Mutating a nanobody against a winged helix DNA-binding domain protein

The target was a winged helix DNA-binding domain-containing protein from unclassified Bdellovibrionales.

Target sequence: MGQMEFDRIIHQPVRTRIVAFLAKHGPTDYVTLRDQLGLSDGHMTTHMRELIGAEYVRFEKEFVDNKKPRTTYKLNATGRKRFAAYREVLKKLVEDRTNRRAEAV

Starting nanobody, numbered sequentially like the target: QVQLQESGGGTVQPGGSLKLSCSAAPEISRRITAMGWFRQAPGQEREFVAGIRWFRGTTYYADSVKGRFTISRDNAMNAVYLQMNSVKAEDTAVYYCAAEILTFEGGEAGIEYYWGQGTQVTVSS

Modelled complex:
């Protein structure tokens, strides 16, 4: 069983997708994030609330030329660190299984 | 509209112990991001006592209570407790439960704060 400790905040299908998207694409507004991931408003609300509450994601108001300010969401430093660790847990799981099957006694 | 309900207040002797509880109403419990305790003595401003971040569990304490008070939450995460040990006369106050609530309206996140009605703690011989 190994010591695989998945981050409970990230280890949920919807939240993993949100975190991965923000890690790859940087600050993103709500509508873009929702539509790119194909998520309902309910899924977005529920899971974004968890991520913001855990302080992995933050929201900011940004001014754009001659337009109203808009809110964007981004991983903060804690969120980036936790996602990196999450990926290492997944990599270790896959690597351990592959090593056992590849090694002849 | 009572969203937070305190209990456990009362009279306690100096050096004694008391445990306060606060329950969050179901309609706000899933939106809580932090909970804590504040207190107010007569003629004083309300002051922070202890707090706990909901998801990560990090605890914070005012210097005046460190080592004597402990904040905790239950496994169901719908209540918080304040264990008060080695109480002193200066701990006499009305203790208020507080909750930090994350709101989400039209994709716009925000923060709101809810307060309980308070429970009296009196330290006297």
């Amino acid at each position: 069983m190994g010591q695989m400790e998945f981050d409970r905040i990230i280890h949920q299908p919807v939240r993993t997708r949100i975190v991965a998207f923000l890690a790859k694409h940087g600050p993103t507004d709500y509508v873009t994030l929702r539509d790119q991931l194909g998520l309902s408003d309910g899924h977005m609300t529920t899971h974004m609330r968890e991520l913001i509450g855990a302080e992995y994601v933050r929201f900011e108001k940004e001014f754009v030329d001659n337009k109203k300010p808009r809110t964007t969401y981004k991983l903060n430093a804690t969120g980036r660190k936790r996602f990196a660790a999450y990926r290492e847990v997944l990599k270790k799981l896959v690597e351990d299984r592959t090593n056992r099957r590849a090694e002849a006694v | 509209q009572v969203q937070l309900q305190e209990s456990g207040g009362g009279t306690v002797q100096p050096g004694g112990s008391l445990k306060l509880s606060c329950s969050a109403a179901p309609e706000i419990s899933r939106r809580i991001t932090a909970m804590g305790w504040f207190r107010q003595a007569p003629g004083q401003e309300r002051e922070f006592v202890a707090g706990i971040r909901w998801f990560r569990g990090t605890t914070y304490y005012a210097d005046s209570v460190k080592g004597r008070f402990t904040i905790s939450r239950d496994n169901a995460m719908n209540a918080v407790y304040l264990q008060m040990n080695s109480v002193k006369a200066e701990d006499t106050a009305v203790y208020y439960c507080a909750a930090e609530i994350l709101t989400f309206e039209g994709g716009e996140a925000g923060i709101e704060y809810y307060w309980g009605q308070g429970t009296q703690v009196t330290v006297s011989s």

All structures and outcomes here come from computational prediction, and no affinity was measured.

1. Given R53E in CDR2, the variant was expected to fall short of the starting binder. The arginine had formed a salt bridge with target E55, and the mutant yielded no reliable binding pose. Reversing the charge probably turned attraction into repulsion, so R53 stayed.

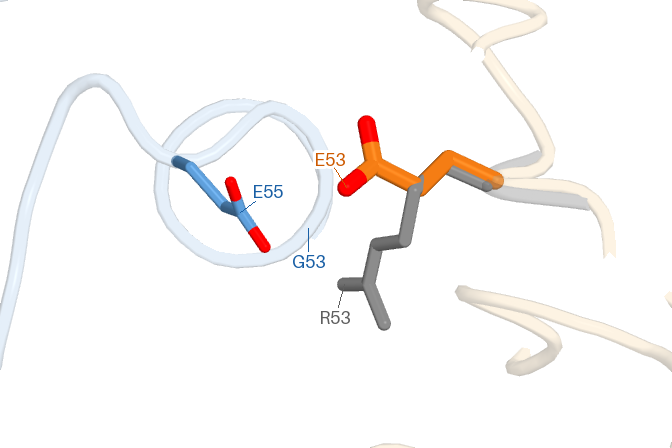
R53E overlaid on the earlier pose near target G53 and E55, with the old side chain gray, the new one orange and target residues blue. Each close-up shows one of several predicted models, with close polar atoms joined by dashes; the text counts only contacts that most of the models share.

2. The CDR3 mutant F104T looked like a step backward in predicted binding. Phenylalanine had rested against target Y30, T45, M48 and Y73, whereas the mutant could not be placed confidently. Threonine was presumably too small and polar for this largely hydrophobic patch.

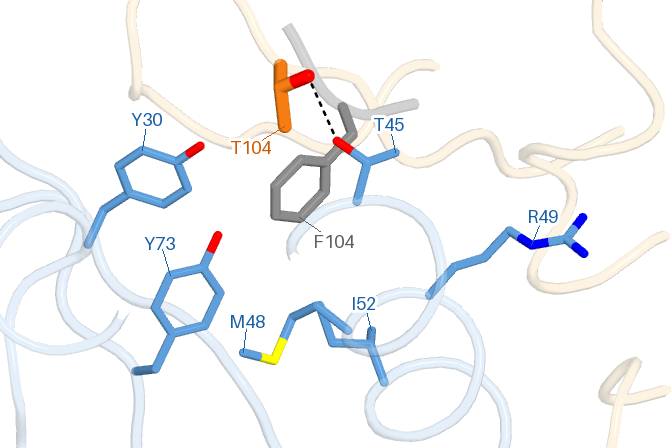
F104T with target Y30, T45, M48 and Y73.

3. With G107Y in CDR3, modelled binding improved, and the variant became the parent sequence. Glycine had offered only a backbone hydrogen bond to target Y73. Tyrosine instead packed against target Y30 and V31 and hydrogen-bonded to R34, plausibly exploiting unused surface. Binder R53 also gained a hydrogen bond to the target G53 backbone.

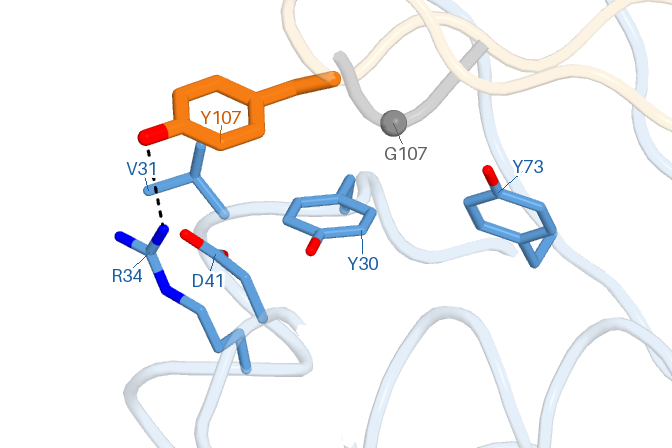
G107Y with target Y30, V31, R34 and Y73.

4. When the binder took on R56L/A109I, its predicted engagement was severely impaired. In the parent sequence, R56 of CDR2 touched target A54 and Y56, while A109 of CDR3 lay against target F59 and Y73. The mutant had no dependable pose. Branched isoleucine may have crowded those rings, but the two mutations were not separated.

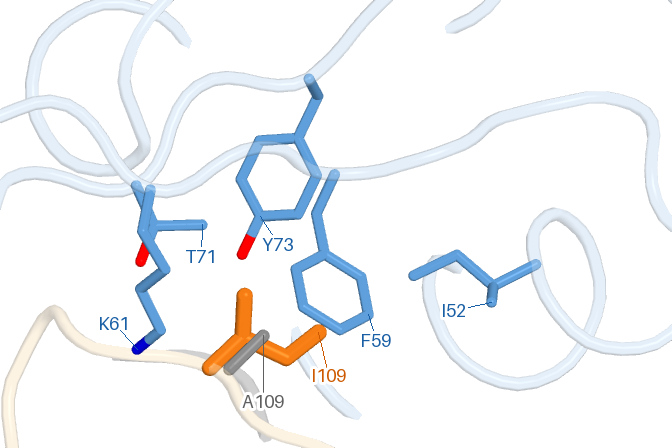
A109I with target F59, T71 and Y73.

5. For a binder carrying F104N/Y107D, computed affinity fell. F104 had contacted target T45 and M48, and Y107 had engaged target Y30, V31 and R34. No convincing pose remained. Although aspartate could in principle pair with R34, exchanging two rings for short polar groups probably sacrificed too much packing.

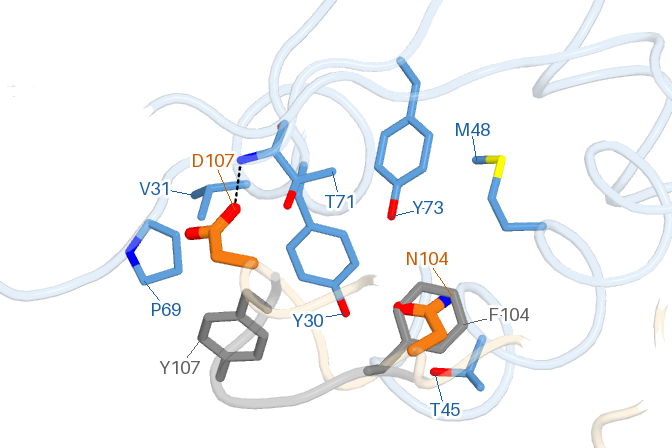
F104N/Y107D with target Y30, V31, T45 and M48.

6. Given Y107F, the variant was expected to roughly equal the parent sequence. Phenylalanine kept the packing against target Y30 and V31 but lost the hydrogen bond to R34, suggesting that the ring mattered more than its hydroxyl. Y107 was retained.

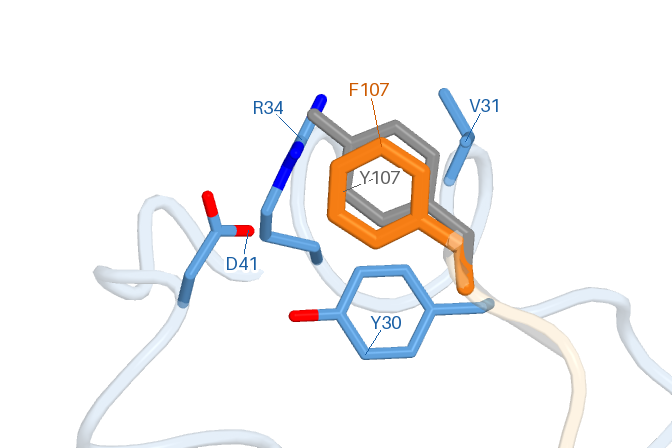
Y107F with target Y30, V31 and R34.

7. The F104W mutant looked like an improvement in predicted binding and became the parent sequence. Phenylalanine had by now been touching only target T45 and M48; tryptophan reached Y30 and Y73 as well. Its broader ring probably covered the patch more fully. Binder S29 and A109 also gained backbone hydrogen bonds to target R49 and Y73, respectively.

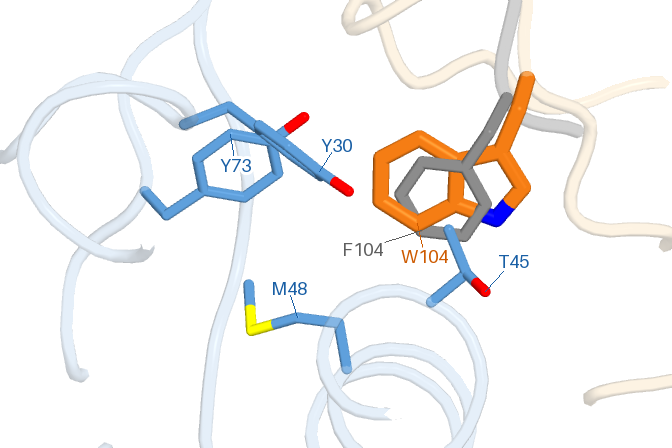
F104W with target Y30, T45, M48 and Y73.

8. With A109P/I111W in CDR3, modelled binding improved greatly, and both mutations were carried forward. Proline packed on target F59 and T71, giving up alanine's contacts with Y73, while tryptophan added target I52 to isoleucine's contact with F59. Backbone hydrogen bonds to target R49 disappeared from binder S29, R30 and I32, and one formed from L102. A stiffer loop and a larger buried surface could both have contributed.

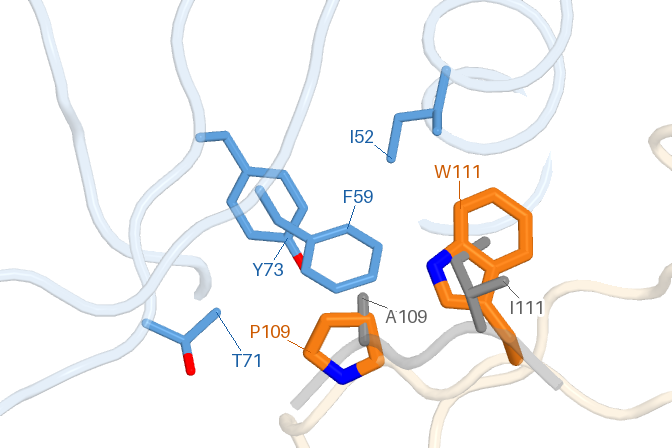
A109P/I111W with target I52, F59, T71 and Y73.

9. When the binder took on F55Y/W104F, its predicted engagement was roughly preserved. In CDR2, Y55 still lay on target E50, G53 and A54 but lost contact with R49 and a backbone hydrogen bond to R8. F104 kept target T45, M48 and R49 but let go of Y30 and Y73. New packing of binder Y107 on target D41 and binder P109 on target Y73 may have compensated. The parent sequence was kept.

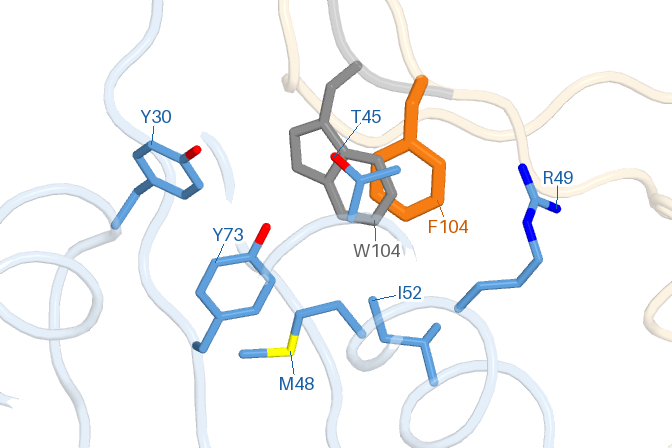
W104F with target Y30, T45, M48, R49 and Y73.

10. For a binder carrying R56T/T103D, computed affinity rose, making this the parent sequence. Threonine at 56 kept contact with target A54 but not Y56. In CDR3, T103 had only grazed target R49, whereas aspartate formed a salt bridge with it. Binder E108 also regained a salt bridge with target K61. Less positive charge may have suited these basic neighbors, although neither mutation was tested alone.

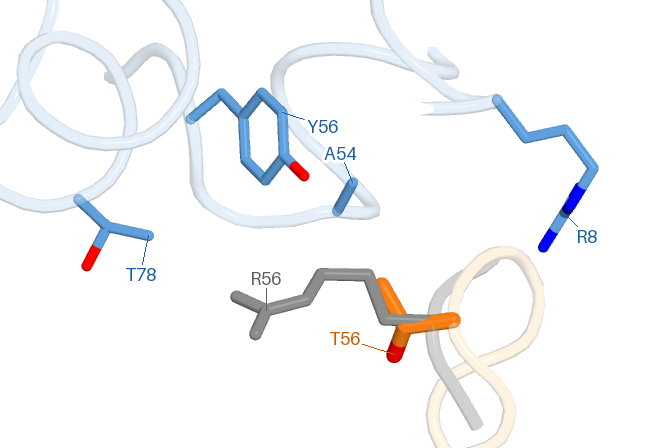
R56T with target R8, A54 and Y56.

11. Given F55W, the variant was expected to bind less well than the parent sequence. Tryptophan kept the backbone hydrogen bond to target R8 and the packing on E50 and G53, but both it and binder T33 lost contact with target R49. The larger ring perhaps sat less comfortably against this helix, and F55 stayed.

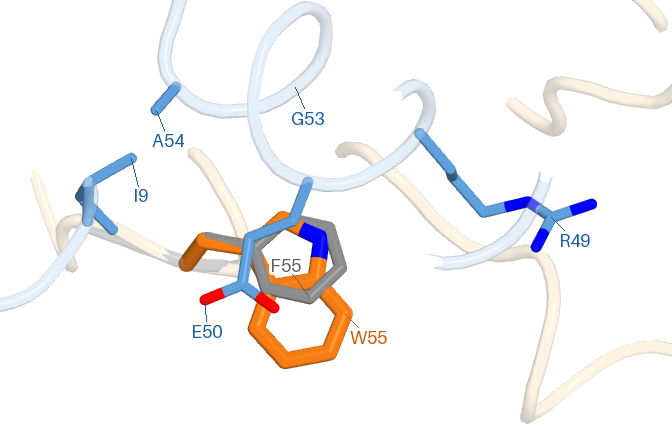
F55W with target R49, E50 and G53.

12. The CDR3 mutant L102F looked like a major setback in predicted binding. Leucine had fitted against target R49, I52 and F59 while its backbone hydrogen-bonded to R49. With phenylalanine, no trustworthy pose emerged, suggesting that this site could not accommodate a rigid, bulkier ring.

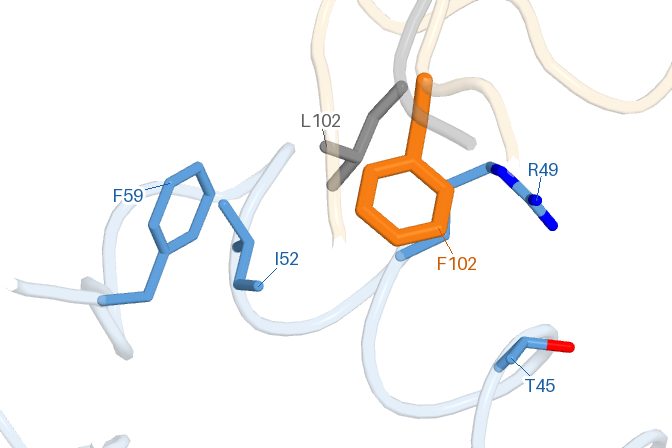
L102F overlaid on the earlier pose with target R49, I52 and F59.

13. With the reversion P109A, modelled binding deteriorated. Alanine still touched target F59 and gained a backbone hydrogen bond to K61, but lost T71, while binder T33 lost target R49. This isolated a benefit of proline, probably through packing or loop rigidity, and P109 was retained.

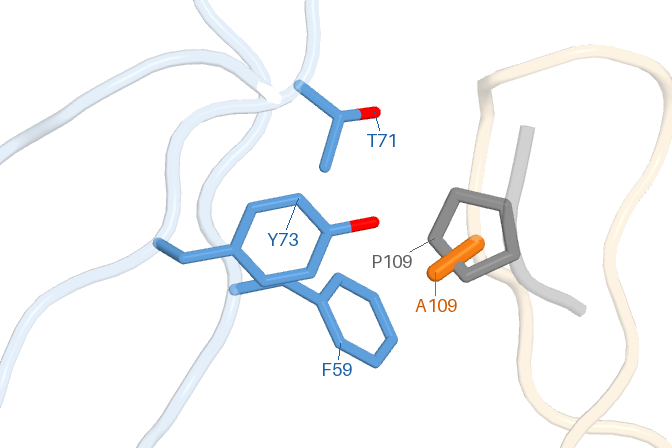
P109A with target F59, T71 and Y73.

14. When the binder took on R53I/F55N, its predicted engagement was badly weakened, and its pose became uncertain. R53 had hydrogen-bonded to the target G53 backbone, which an isoleucine side chain cannot do. F55 had covered target R49, E50 and G53, a surface that asparagine was probably too small to span. Either loss could have been responsible.

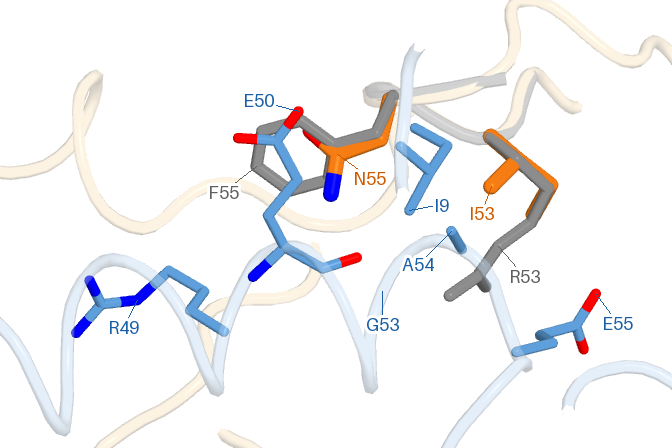
R53I/F55N overlaid on the earlier pose with target R49, E50, G53 and E55.

15. For a binder carrying L102Y/W104H, computed affinity fell sharply, and no reliable pose was found. Tyrosine again put a ring where leucine had met target R49, I52 and F59. Histidine was smaller and more polar than W104, which had spanned target Y30, T45, M48, R49 and I52 and hydrogen-bonded to Y73. By analogy with L102F, the tyrosine alone might have explained the decline.

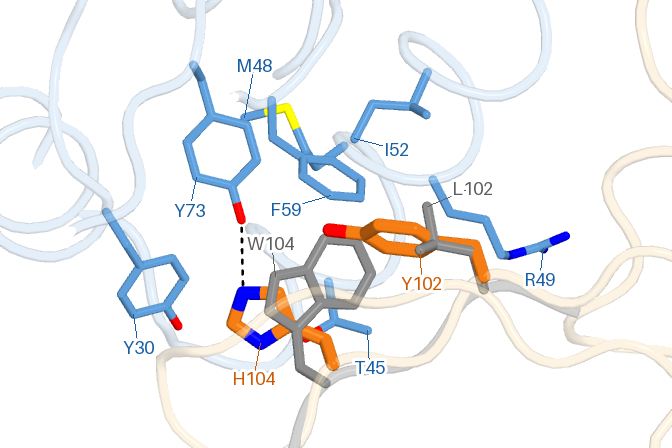
L102Y/W104H with target Y30, M48, R49, I52, F59 and Y73.

16. Given D103N, the variant was expected to bind about as well as the parent sequence. The salt bridge with target R49 gave way to a marginal contact. The charge therefore seemed dispensable, which cautioned against crediting that bridge for the gain in step 10. D103 was kept.

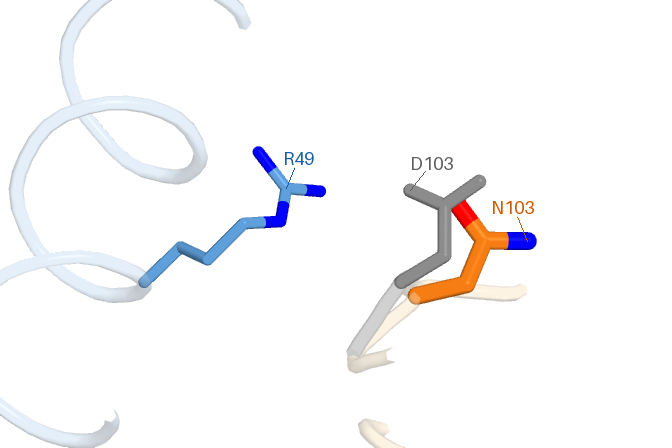
D103N with target R49.

17. The T56P/W104F mutant looked like a large step backward in predicted binding. Proline lost threonine's contact with target A54. Phenylalanine packed on target T45, M48 and Y73 but gave up Y30, R49, I52 and the hydrogen bond to Y73. Binder T33 and F55 also lost target R49. Since W104F had been tolerated alongside F55Y, proline may have distorted CDR2, though its effect was not isolated.

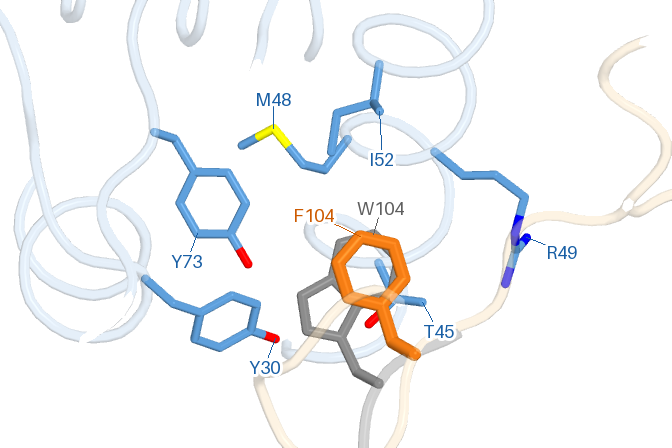
W104F with target Y30, T45, M48, R49, I52 and Y73.

18. With T33S/Y60F, modelled binding deteriorated greatly. T33 in CDR1 had packed against target R49 and G53, and Y60 in CDR2 had only brushed target E55. Neither replacement held a steady contact. Losing threonine's methyl group may have loosened the packing, but these small changes did not readily explain so large a decline.

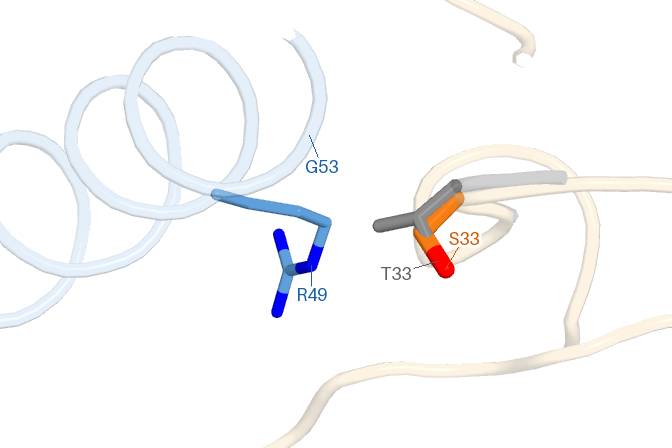
T33S with target R49 and G53.

The best design overall came from step 10. It carried R56T/T103D/F104W/G107Y/A109P/I111W and was predicted to bind far better than the starting nanobody, with a confidently modelled interface.

Final sequence: QVQLQESGGGTVQPGGSLKLSCSAAPEISRRITAMGWFRQAPGQEREFVAGIRWFTGTTYYADSVKGRFTISRDNAMNAVYLQMNSVKAEDTAVYYCAAEILDWEGYEPGWEYYWGQGTQVTVSS

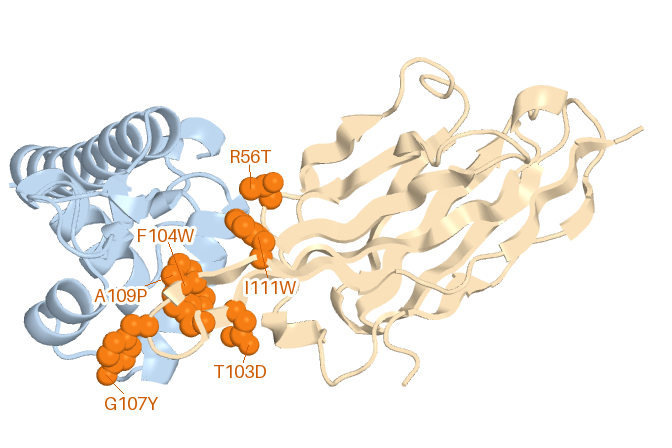
The whole final complex, with the target pale blue, the binder pale orange and side chains that differ from the start shown as orange spheres.

Against this target, the predictions favored broad hydrophobic packing by CDR3. Binder position 104 did best with a large aromatic side chain, preferably tryptophan, over target Y30, T45, M48 and Y73. Position 107 accepted tyrosine or phenylalanine against target Y30 and V31. Around target I52 and F59, the preferred combination was leucine at 102, proline at 109 and tryptophan at 111.

Along the target helix bearing R49 and G53, the predictions favored keeping binder T33, R53 and a phenylalanine-sized ring at 55. Threonine at 56 was favored together with aspartate at 103, where asparagine served about equally. Binder R31 on target R49 and binder E108 on target K61 and T71 completed the interface but were never varied.

The predictions argued against rings at binder position 102, small polar residues at 104, glutamate at 53, tryptophan at 55 and alanine in place of P109. R56L/A109I, F104N/Y107D, R53I/F55N, T56P/W104F and T33S/Y60F were disfavored as pairs, without showing which partner cost more.